# Nanobody design against a Caulobacter GAF domain protein

The target is a GAF domain-containing protein from Caulobacter, and the sequence used may be just one domain of it.

Target sequence: MFIAQIYPARDVARVAALRRLEILDTPPTVEFDQIAWSAKTLFETSAAFVSFVDEDRQWFKARAGADMVETDRSASFCSHCIAYRNPLWIEDARDDPRVFDNPFVTGAPFIRFYAGAPIRDVDGWLLGTVCVIDTQPRAHDLRLETGLIALAGMASALLGG

The site combines an arginine-rich patch (Arg10, Arg20, Arg85, Arg120) with the aromatic surfaces of Tyr7, Tyr84 and Trp125. The binder was a 123-residue nanobody.

Starting sequence: QVQLVESGGGLAKPGGSLRLSCVATGTIISIPDAGWYRQAPGKDRELVAEINTDGITPYADSVKGRFTISRDDAKNAVYLQMSDLKSEDTAVYYCNIEKYLPYGPGGGIVDYWGQGTRVTVSS

Predicted starting complex, target first:
Amino acid sequence: MFIAQIYPARDVARVAALRRLEILDTPPTVEFDQIAWSAKTLFETSAAFVSFVDEDRQWFKARAGADMVETDRSASFCSHCIAYRNPLWIEDARDDPRVFDNPFVTGAPFIRFYAGAPIRDVDGWLLGTVCVIDTQPRAHDLRLETGLIALAGMASALLGG
Amino acid sequence: QVQLVESGGGLAKPGGSLRLSCVATGTIISIPDAGWYRQAPGKDRELVAEINTDGITPYADSVKGRFTISRDDAKNAVYLQMSDLKSEDTAVYYCNIEKYLPYGPGGGIVDYWGQGTRVTVSS
């Protein structure tokens, strides 16, 4: 599986910033849950998440339409978004060399569409994404992407307190 | 093929200032994401500051408020203005540029490094 790699010294700094927030493994909150549900509703997709990418896992602060709490970082689509440092739109995961062999593509839930927008802390560190997934491919849509970026901005603002 | 040339290092007194420059040459149209790293004797290389194409600049806690990273895309250059220098800032400073290549080796990210410029802060 093609794994998104971030230069180690940069990722150490990024993970340290994430862990200083003390947000990992905290209970769900209304504010983050509203962001995930807004993304799911906007995109009309099967699931949406507020995802944080830790050293060896992706952990979901919020989940809409899904029950997963976390995954291995190696299986994370969001890890590609934070490595890219920009919104990421994957129209059909089967055709994308980064994720075509990902276990969530080749097996359940059979992801086809992914879109993610980065979440940043006040210092600018890329900590995770607001993202959506679906089992049906989706052509790029600038209006929806802009909405996702706005939702990621709202998630980022919640981190800055 | 990209080459990075750092300059501006040298000796400084505590409280002094230095300005590091990094110029990218070769097969590069624009600098995507860039950063400054440093490595003190006996320590691992650490991130000092990063500057993205959207202008966002995360800093290491140890340099916040003292160092400023900037870029000049017309010159393919990245700068580090260092102020209020301390003895713990003594290190070799390295410029880095990251290109995202979704289909390339190393997981889609290619890092380019300079040879480094030495900064010594002596009290």

Numbering is sequential along each chain, not by an antibody scheme. All structures and changes in binding described here were predicted, not measured.

At the start, the binder's Asp33, Glu50 and Glu98 formed salt bridges with target Arg85, and both glutamates also reached Arg10. CDR2 lay along target Arg120, Gly124 and Trp125, while CDR3 met Ala83, Tyr84, Pro97 and Arg98. Each mutant was compared with the reference, meaning the best design up to that point. Changes always refer to binder residues.

## 1. Tyr100Phe

Tyr100, in CDR3, rested against target Tyr84 and hydrogen-bonded to target Arg98. With phenylalanine there, predicted binding was greatly reduced, and the reference was kept. The model could not place the mutant reliably. Phenylalanine keeps the ring but lacks the hydroxyl, which suggests that the polar tip mattered in this design.

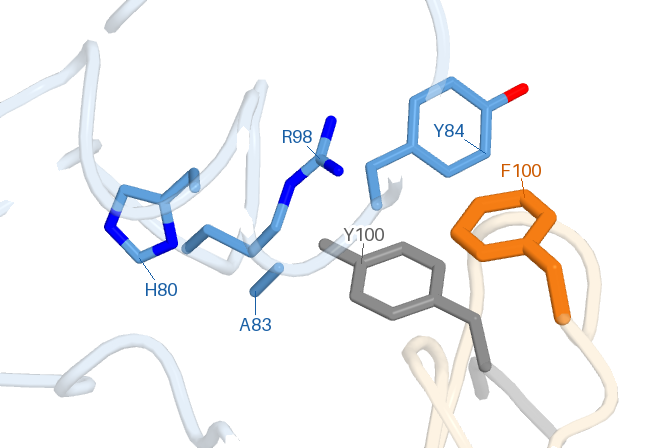
Tyr100Phe near target Tyr84 and Arg98, with the old side chain in gray, the new one in orange and target residues in blue. The close-ups each come from a single predicted structure, whose polar contacts are dashed; a bond that most other predictions lack is treated as absent in the text.

## 2. Ile109Leu

Ile109, also in CDR3, sat against target Ala83. The leucine mutant ranked far worse and was dropped. Leucine only grazed target Gln5, Ile6, Arg10 and Ala83. The two side chains are the same size but branch differently, so shape probably mattered more than hydrophobicity alone.

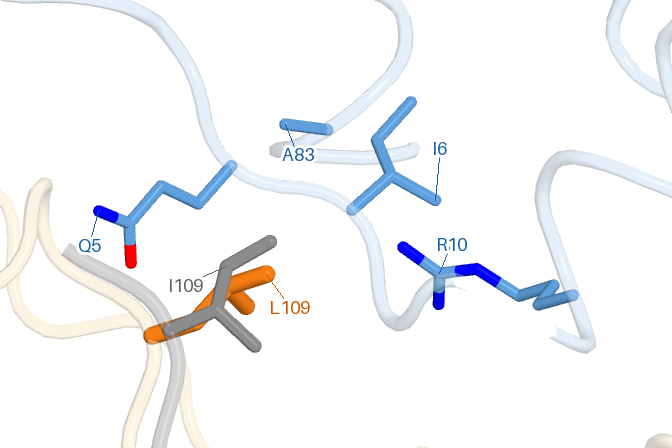
Ile109Leu with target Gln5, Ile6, Arg10 and Ala83.

## 3. Tyr59Asp and Tyr103Arg

Tyr59 in CDR2 brushed target Trp125, and Tyr103 in CDR3 lay against target Pro97. By the model, the double mutant was much less likely to bind, and it was discarded. No dependable binding position emerged. Arg103 might have been repelled by target Arg98, or the nanobody might have needed Tyr59 for its own structure, but the effects could not be separated.

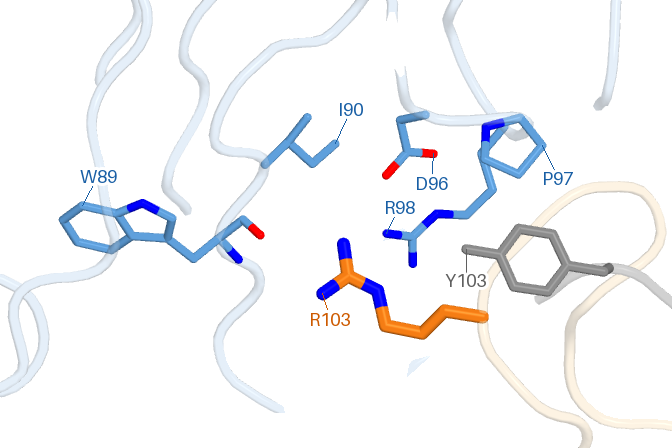
Tyr103Arg, with the mutant laid onto the earlier design's pose, near target Asp96, Pro97 and Arg98.

## 4. Asn52Glu

Asn52, in CDR2, made a hydrogen bond to target Arg85. Glutamate improved predicted binding, and this mutant became the reference. Glu52 lay against Arg85 and formed salt bridges with both Arg85 and Arg120, while the binder's Asp54 lost its bridge to Arg120. A longer, negatively charged side chain could apparently serve two arginines at once, outweighing that loss.

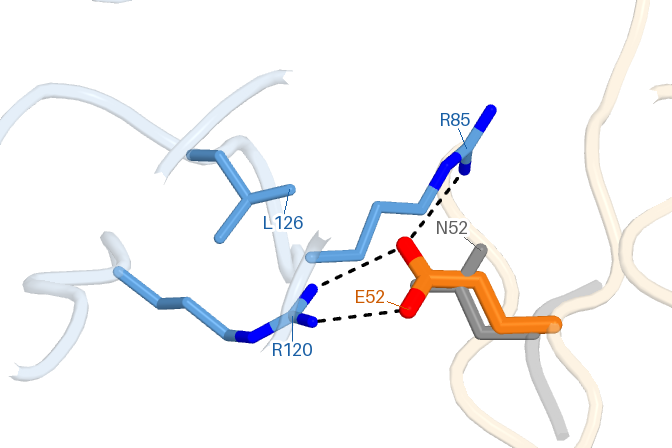
Asn52Glu with target Arg85, Arg120 and Leu126.

## 5. Pro58Trp

Pro58, in CDR2, was seated against target Gly124 and Trp125. Predicted binding was much weaker with tryptophan, so the change was not kept. The arrangement of the complex became uncertain. The bulky indole may not have fitted where the nanobody lay close to this target loop.

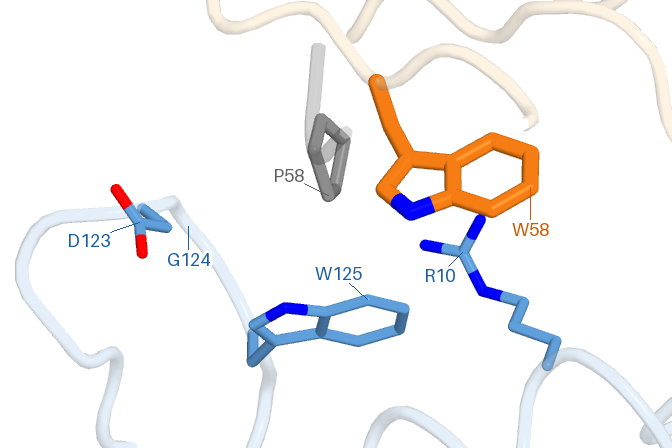
Pro58Trp with target Arg10, Asp123, Gly124 and Trp125.

## 6. Asp111Met

Asp111, in CDR3, made only glancing contact with target Tyr7. Methionine left predicted binding essentially unchanged, and the reference stayed. Met111 did settle against Tyr7, as suits a flexible nonpolar side chain beside a ring, but the extra contact evidently added little.

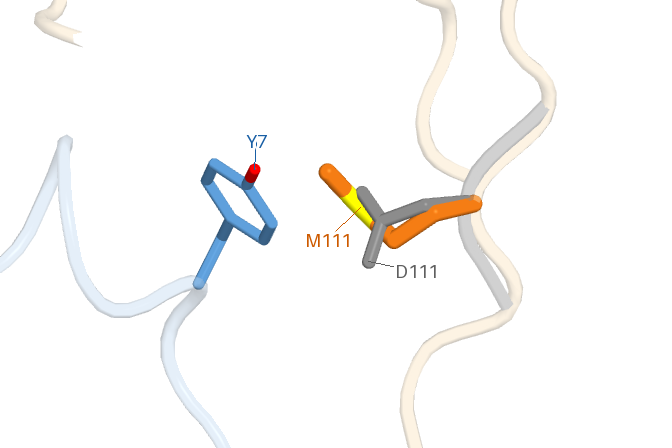
Asp111Met beside target Tyr7.

## 7. Ile56Glu and Tyr59Val

In CDR2, Ile56 leaned on target Arg120 and Gly124, and Tyr59 skimmed Trp125. This mutant ranked far worse and was set aside. The model found no convincing way to dock it. Glu56 may have crowded an already acidic loop at the cost of a nonpolar contact. Tyr59 had now been replaced in two poorly ranked mutants, though never alone, so neither change could be singled out.

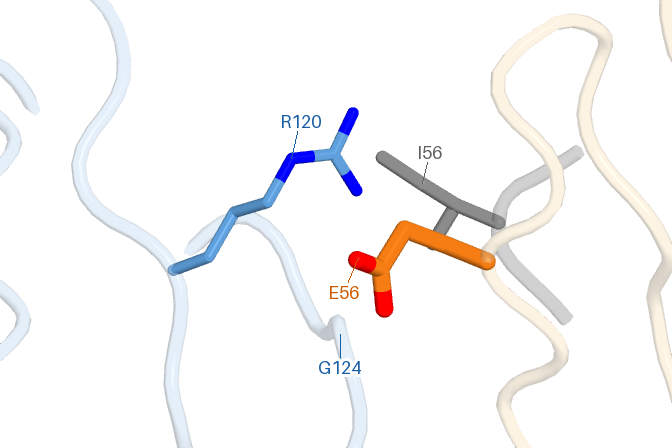
Ile56Glu with target Arg120 and Gly124.

## 8. Pro58Gln and Ile109Arg

Pro58 contacted target Gly124 and Trp125, while Ile109 contacted Ala83. Together the changes strengthened predicted binding, and both entered the reference. Gln58 kept proline's contacts and added a hydrogen bond to the backbone of Gly124. Arg109 lay against target Tyr7, and the binder's Ile56 lost contact with Gly124. A slim amide suits an exposed backbone, and arginine pairs well with aromatic rings, so either change or both could have been responsible.

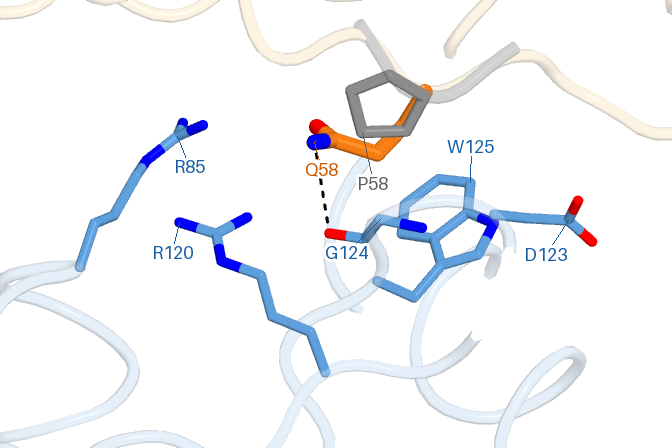
Pro58Gln near target Asp123, Gly124 and Trp125.

## 9. Glu98Leu

The binder's Glu98, in CDR3, formed a salt bridge with target Arg85. Leucine sharply reduced predicted binding and was rejected. It made only marginal contact with Arg85. The likely cost was the loss of a negative charge next to the target's arginines.

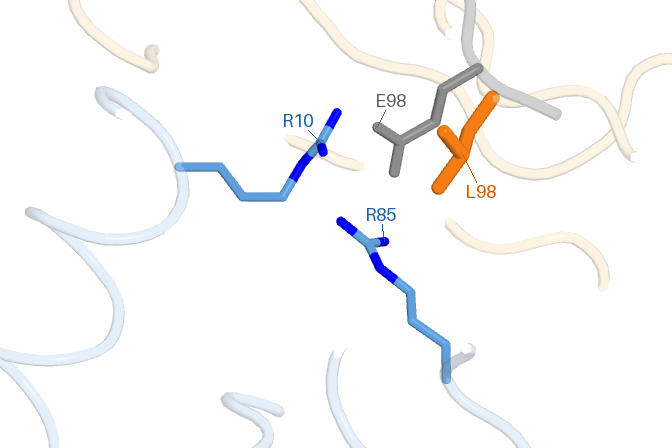
Glu98Leu with target Arg10 and Arg85.

## 10. Tyr103Gly

In this reference, Tyr103 only brushed target Asp96 and Arg98. The glycine mutant ranked about the same and was not adopted. Gly103 just reached target Pro97. That the whole side chain could go suggests the ring contributed little here.

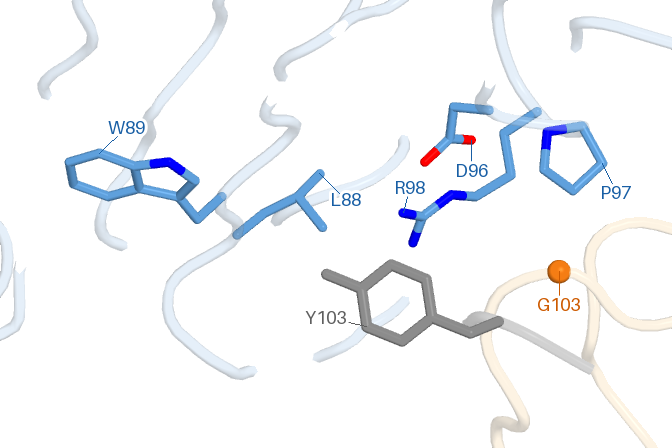
Tyr103Gly near target Asp96, Pro97 and Arg98.

## 11. Ile56Leu

Ile56 rested on target Arg120. With leucine, predicted binding was about as strong as before, and the reference stood. Leu56 kept the Arg120 contact, although the binder's Tyr100 lost its contact with target Ala83. Either branched side chain seemed able to cover the arginine's aliphatic stem.

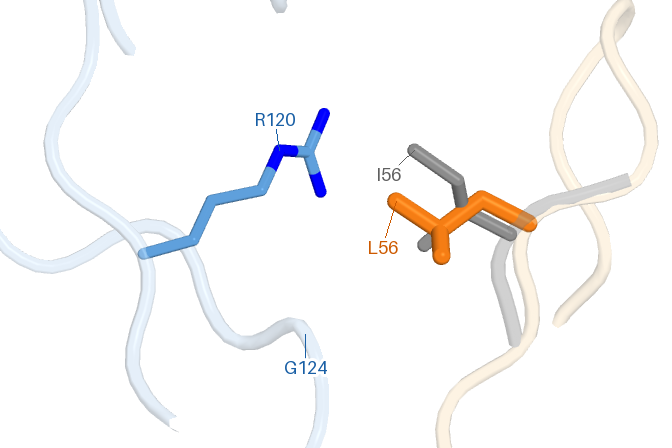
Ile56Leu with target Arg120 and Gly124.

## 12. Glu52Asp and Arg109Leu

Glu52 bridged target Arg85 and Arg120, and Arg109 lay on target Tyr7. The pair of changes made the nanobody far less likely to bind, by the model, and neither was kept. Its position on the target was poorly defined. Aspartate may have been too short to span both arginines, but leucine at 109 had already fared badly alone, so the result did not isolate the effect of length.

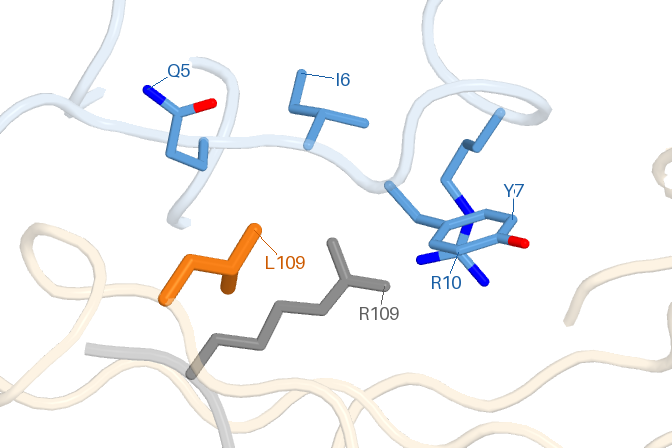
Arg109Leu with target Gln5, Ile6, Tyr7 and Arg10.

## 13. Glu52Tyr

Glu52 lay against target Arg85 and paired with both it and Arg120. Tyrosine gave much weaker predicted binding, so glutamate stayed. The ring still contacted Arg85, but both salt bridges were gone. Elsewhere, the binder's Asp33 no longer lay closely against Arg85, and its Tyr37 gained a hydrogen bond to target Arg10. Aromatic contact appeared to be a poor substitute for charge pairing.

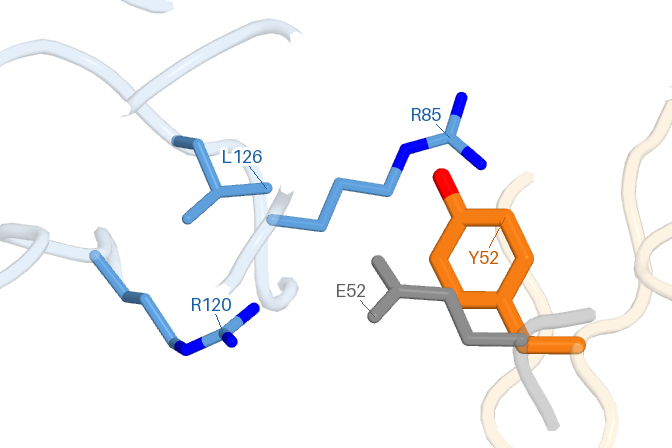
Glu52Tyr with target Arg85, Arg120 and Leu126.

## 14. Pro32Tyr

Pro32, in CDR1, had no consistent contact with the target. The tyrosine mutant ranked better and became the reference. Tyr32 made no lasting contact either, so the contacts did not explain the gain. One possibility is that removing proline altered the loop carrying the neighboring Asp33.

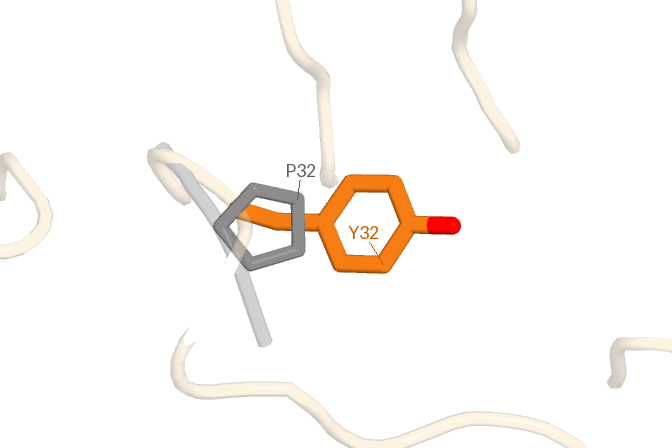
Pro32Tyr, with no target residue close enough to be drawn.

## 15. Glu52Ser

Glu52 still held its salt bridges with target Arg85 and Arg120. Predicted binding was greatly reduced by serine, and the mutant was dropped. Ser52 made no steady contact with the target. Being short and neutral, it presumably lacked both the reach and the charge that favored glutamate.

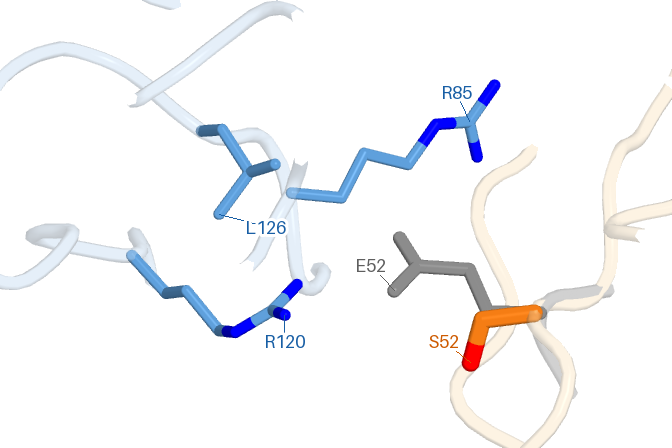
Glu52Ser with target Arg85, Arg120 and Leu126.

## 16. Thr57Ile

Thr57, in CDR2, lightly touched target Asp123 and Gly124. Predicted binding was effectively unchanged with isoleucine, and threonine was retained. Ile57 made the same faint contacts, while the binder's Glu50 lost its close packing with target Arg10. Position 57 probably lay too far toward the edge for its polarity to matter.

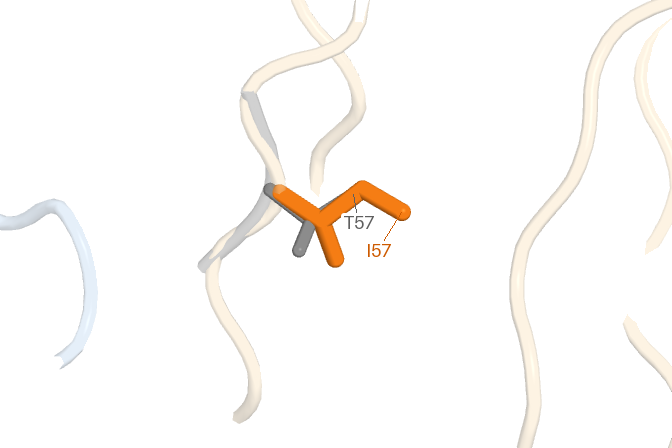
Thr57Ile, with no target residue near enough to be shown.

## 17. Tyr103Ala

Tyr103 grazed target Pro97 and Arg98. By the model, the alanine mutant was about as likely to bind as the reference, which remained in place. Ala103 skimmed the same two residues. As with glycine, the result implied that a large side chain was unnecessary here.

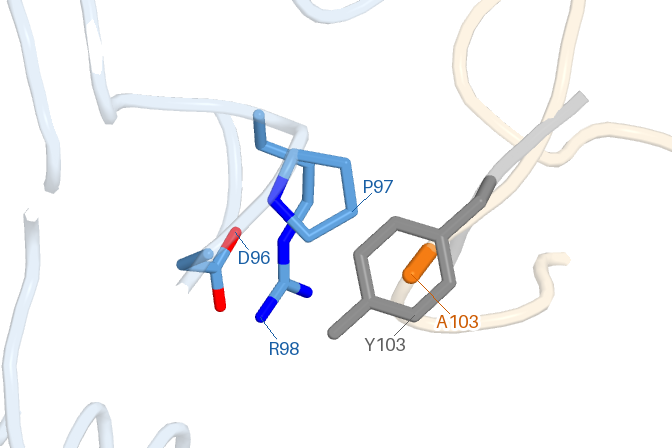
Tyr103Ala near target Asp96, Pro97 and Arg98.

## 18. Glu50Trp and Glu52Tyr

In CDR2, Glu50 lay against target Arg10 and formed salt bridges with Arg10 and Arg85, while Glu52 bridged Arg85 and Arg120. The double mutant ranked far worse and was not carried forward. Trp50 contacted Arg10 and Tyr52 contacted Arg85, but neither could form a salt bridge.

The binder's Glu98 also lost its bridge to Arg85, Ile56 left Arg120, and Gln58 no longer lay against Gly124. New contacts, from Tyr37 to target Arg10 and from Gln58 to the backbone of target Asp123, did not compensate. Dismantling the charge network was the likely cause, although Glu52Tyr had been damaging alone and the share of Glu50Trp remained unknown.

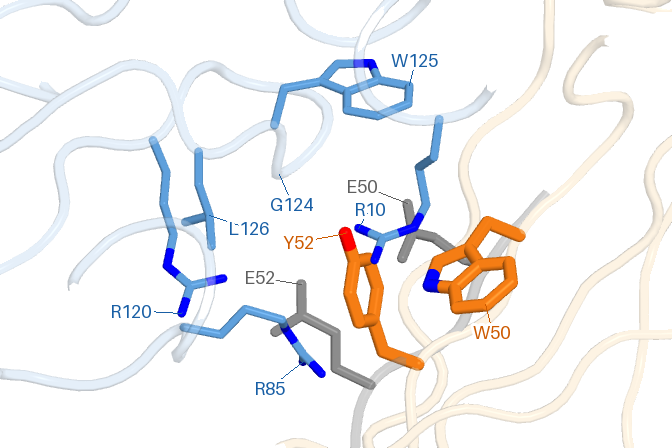
Glu50Trp and Glu52Tyr with target Arg10, Arg85, Arg120 and Trp125.

## The best design and what the target favors

Mutant 14 was the best overall, carrying Pro32Tyr, Asn52Glu, Pro58Gln and Ile109Arg. It ranked far better than the starting nanobody, and its interface was predicted with confidence.

Final sequence: QVQLVESGGGLAKPGGSLRLSCVATGTIISIYDAGWYRQAPGKDRELVAEIETDGITQYADSVKGRFTISRDDAKNAVYLQMSDLKSEDTAVYYCNIEKYLPYGPGGGRVDYWGQGTRVTVSS

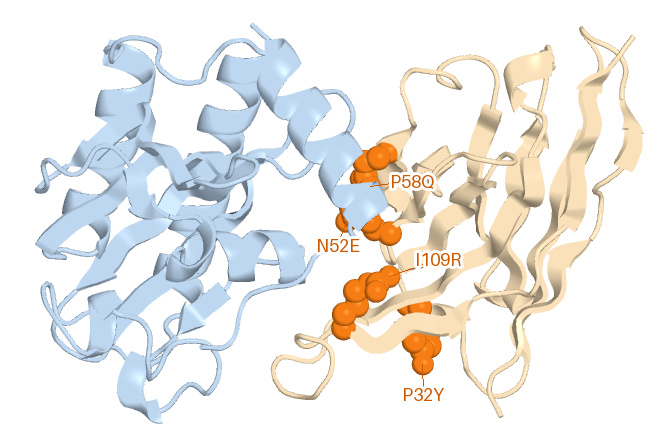
The whole final complex, with the target in pale blue, the binder in pale orange and side chains that differ from the start as orange spheres.

Above all, the predictions favored acidic side chains facing the target's arginines. The binder's Asp33, Glu50, Glu52 and Glu98 surrounded Arg85, with Glu50 and Glu98 also engaging Arg10, and Glu52 reaching Arg120. Single changes gave the clearest support for glutamate at 52 and 98.

Around this center, the model favored tyrosine at 100, against target Ala83 and Tyr84, and accepted isoleucine or leucine at 56, against Arg120. Gln58 at the target's Gly124 backbone and Arg109 on its Tyr7 were favored as a pair, and Tyr32 helped without steady contact. The framework supplied contacts that were never varied: Tyr37 and Trp113 on target Tyr7, Leu47 on Arg10 and Trp125, and salt bridges from Asp61 to Arg20 and from Lys64 to Asp123, though Lys64 also sat near the like-charged Arg20.

Binder positions 57, 103 and 111 tolerated the single changes tried. The predictions argued against neutral replacements for Glu52 or Glu98, tryptophan at 58, phenylalanine at 100 and leucine at 109, and, less certainly, against replacing Tyr59.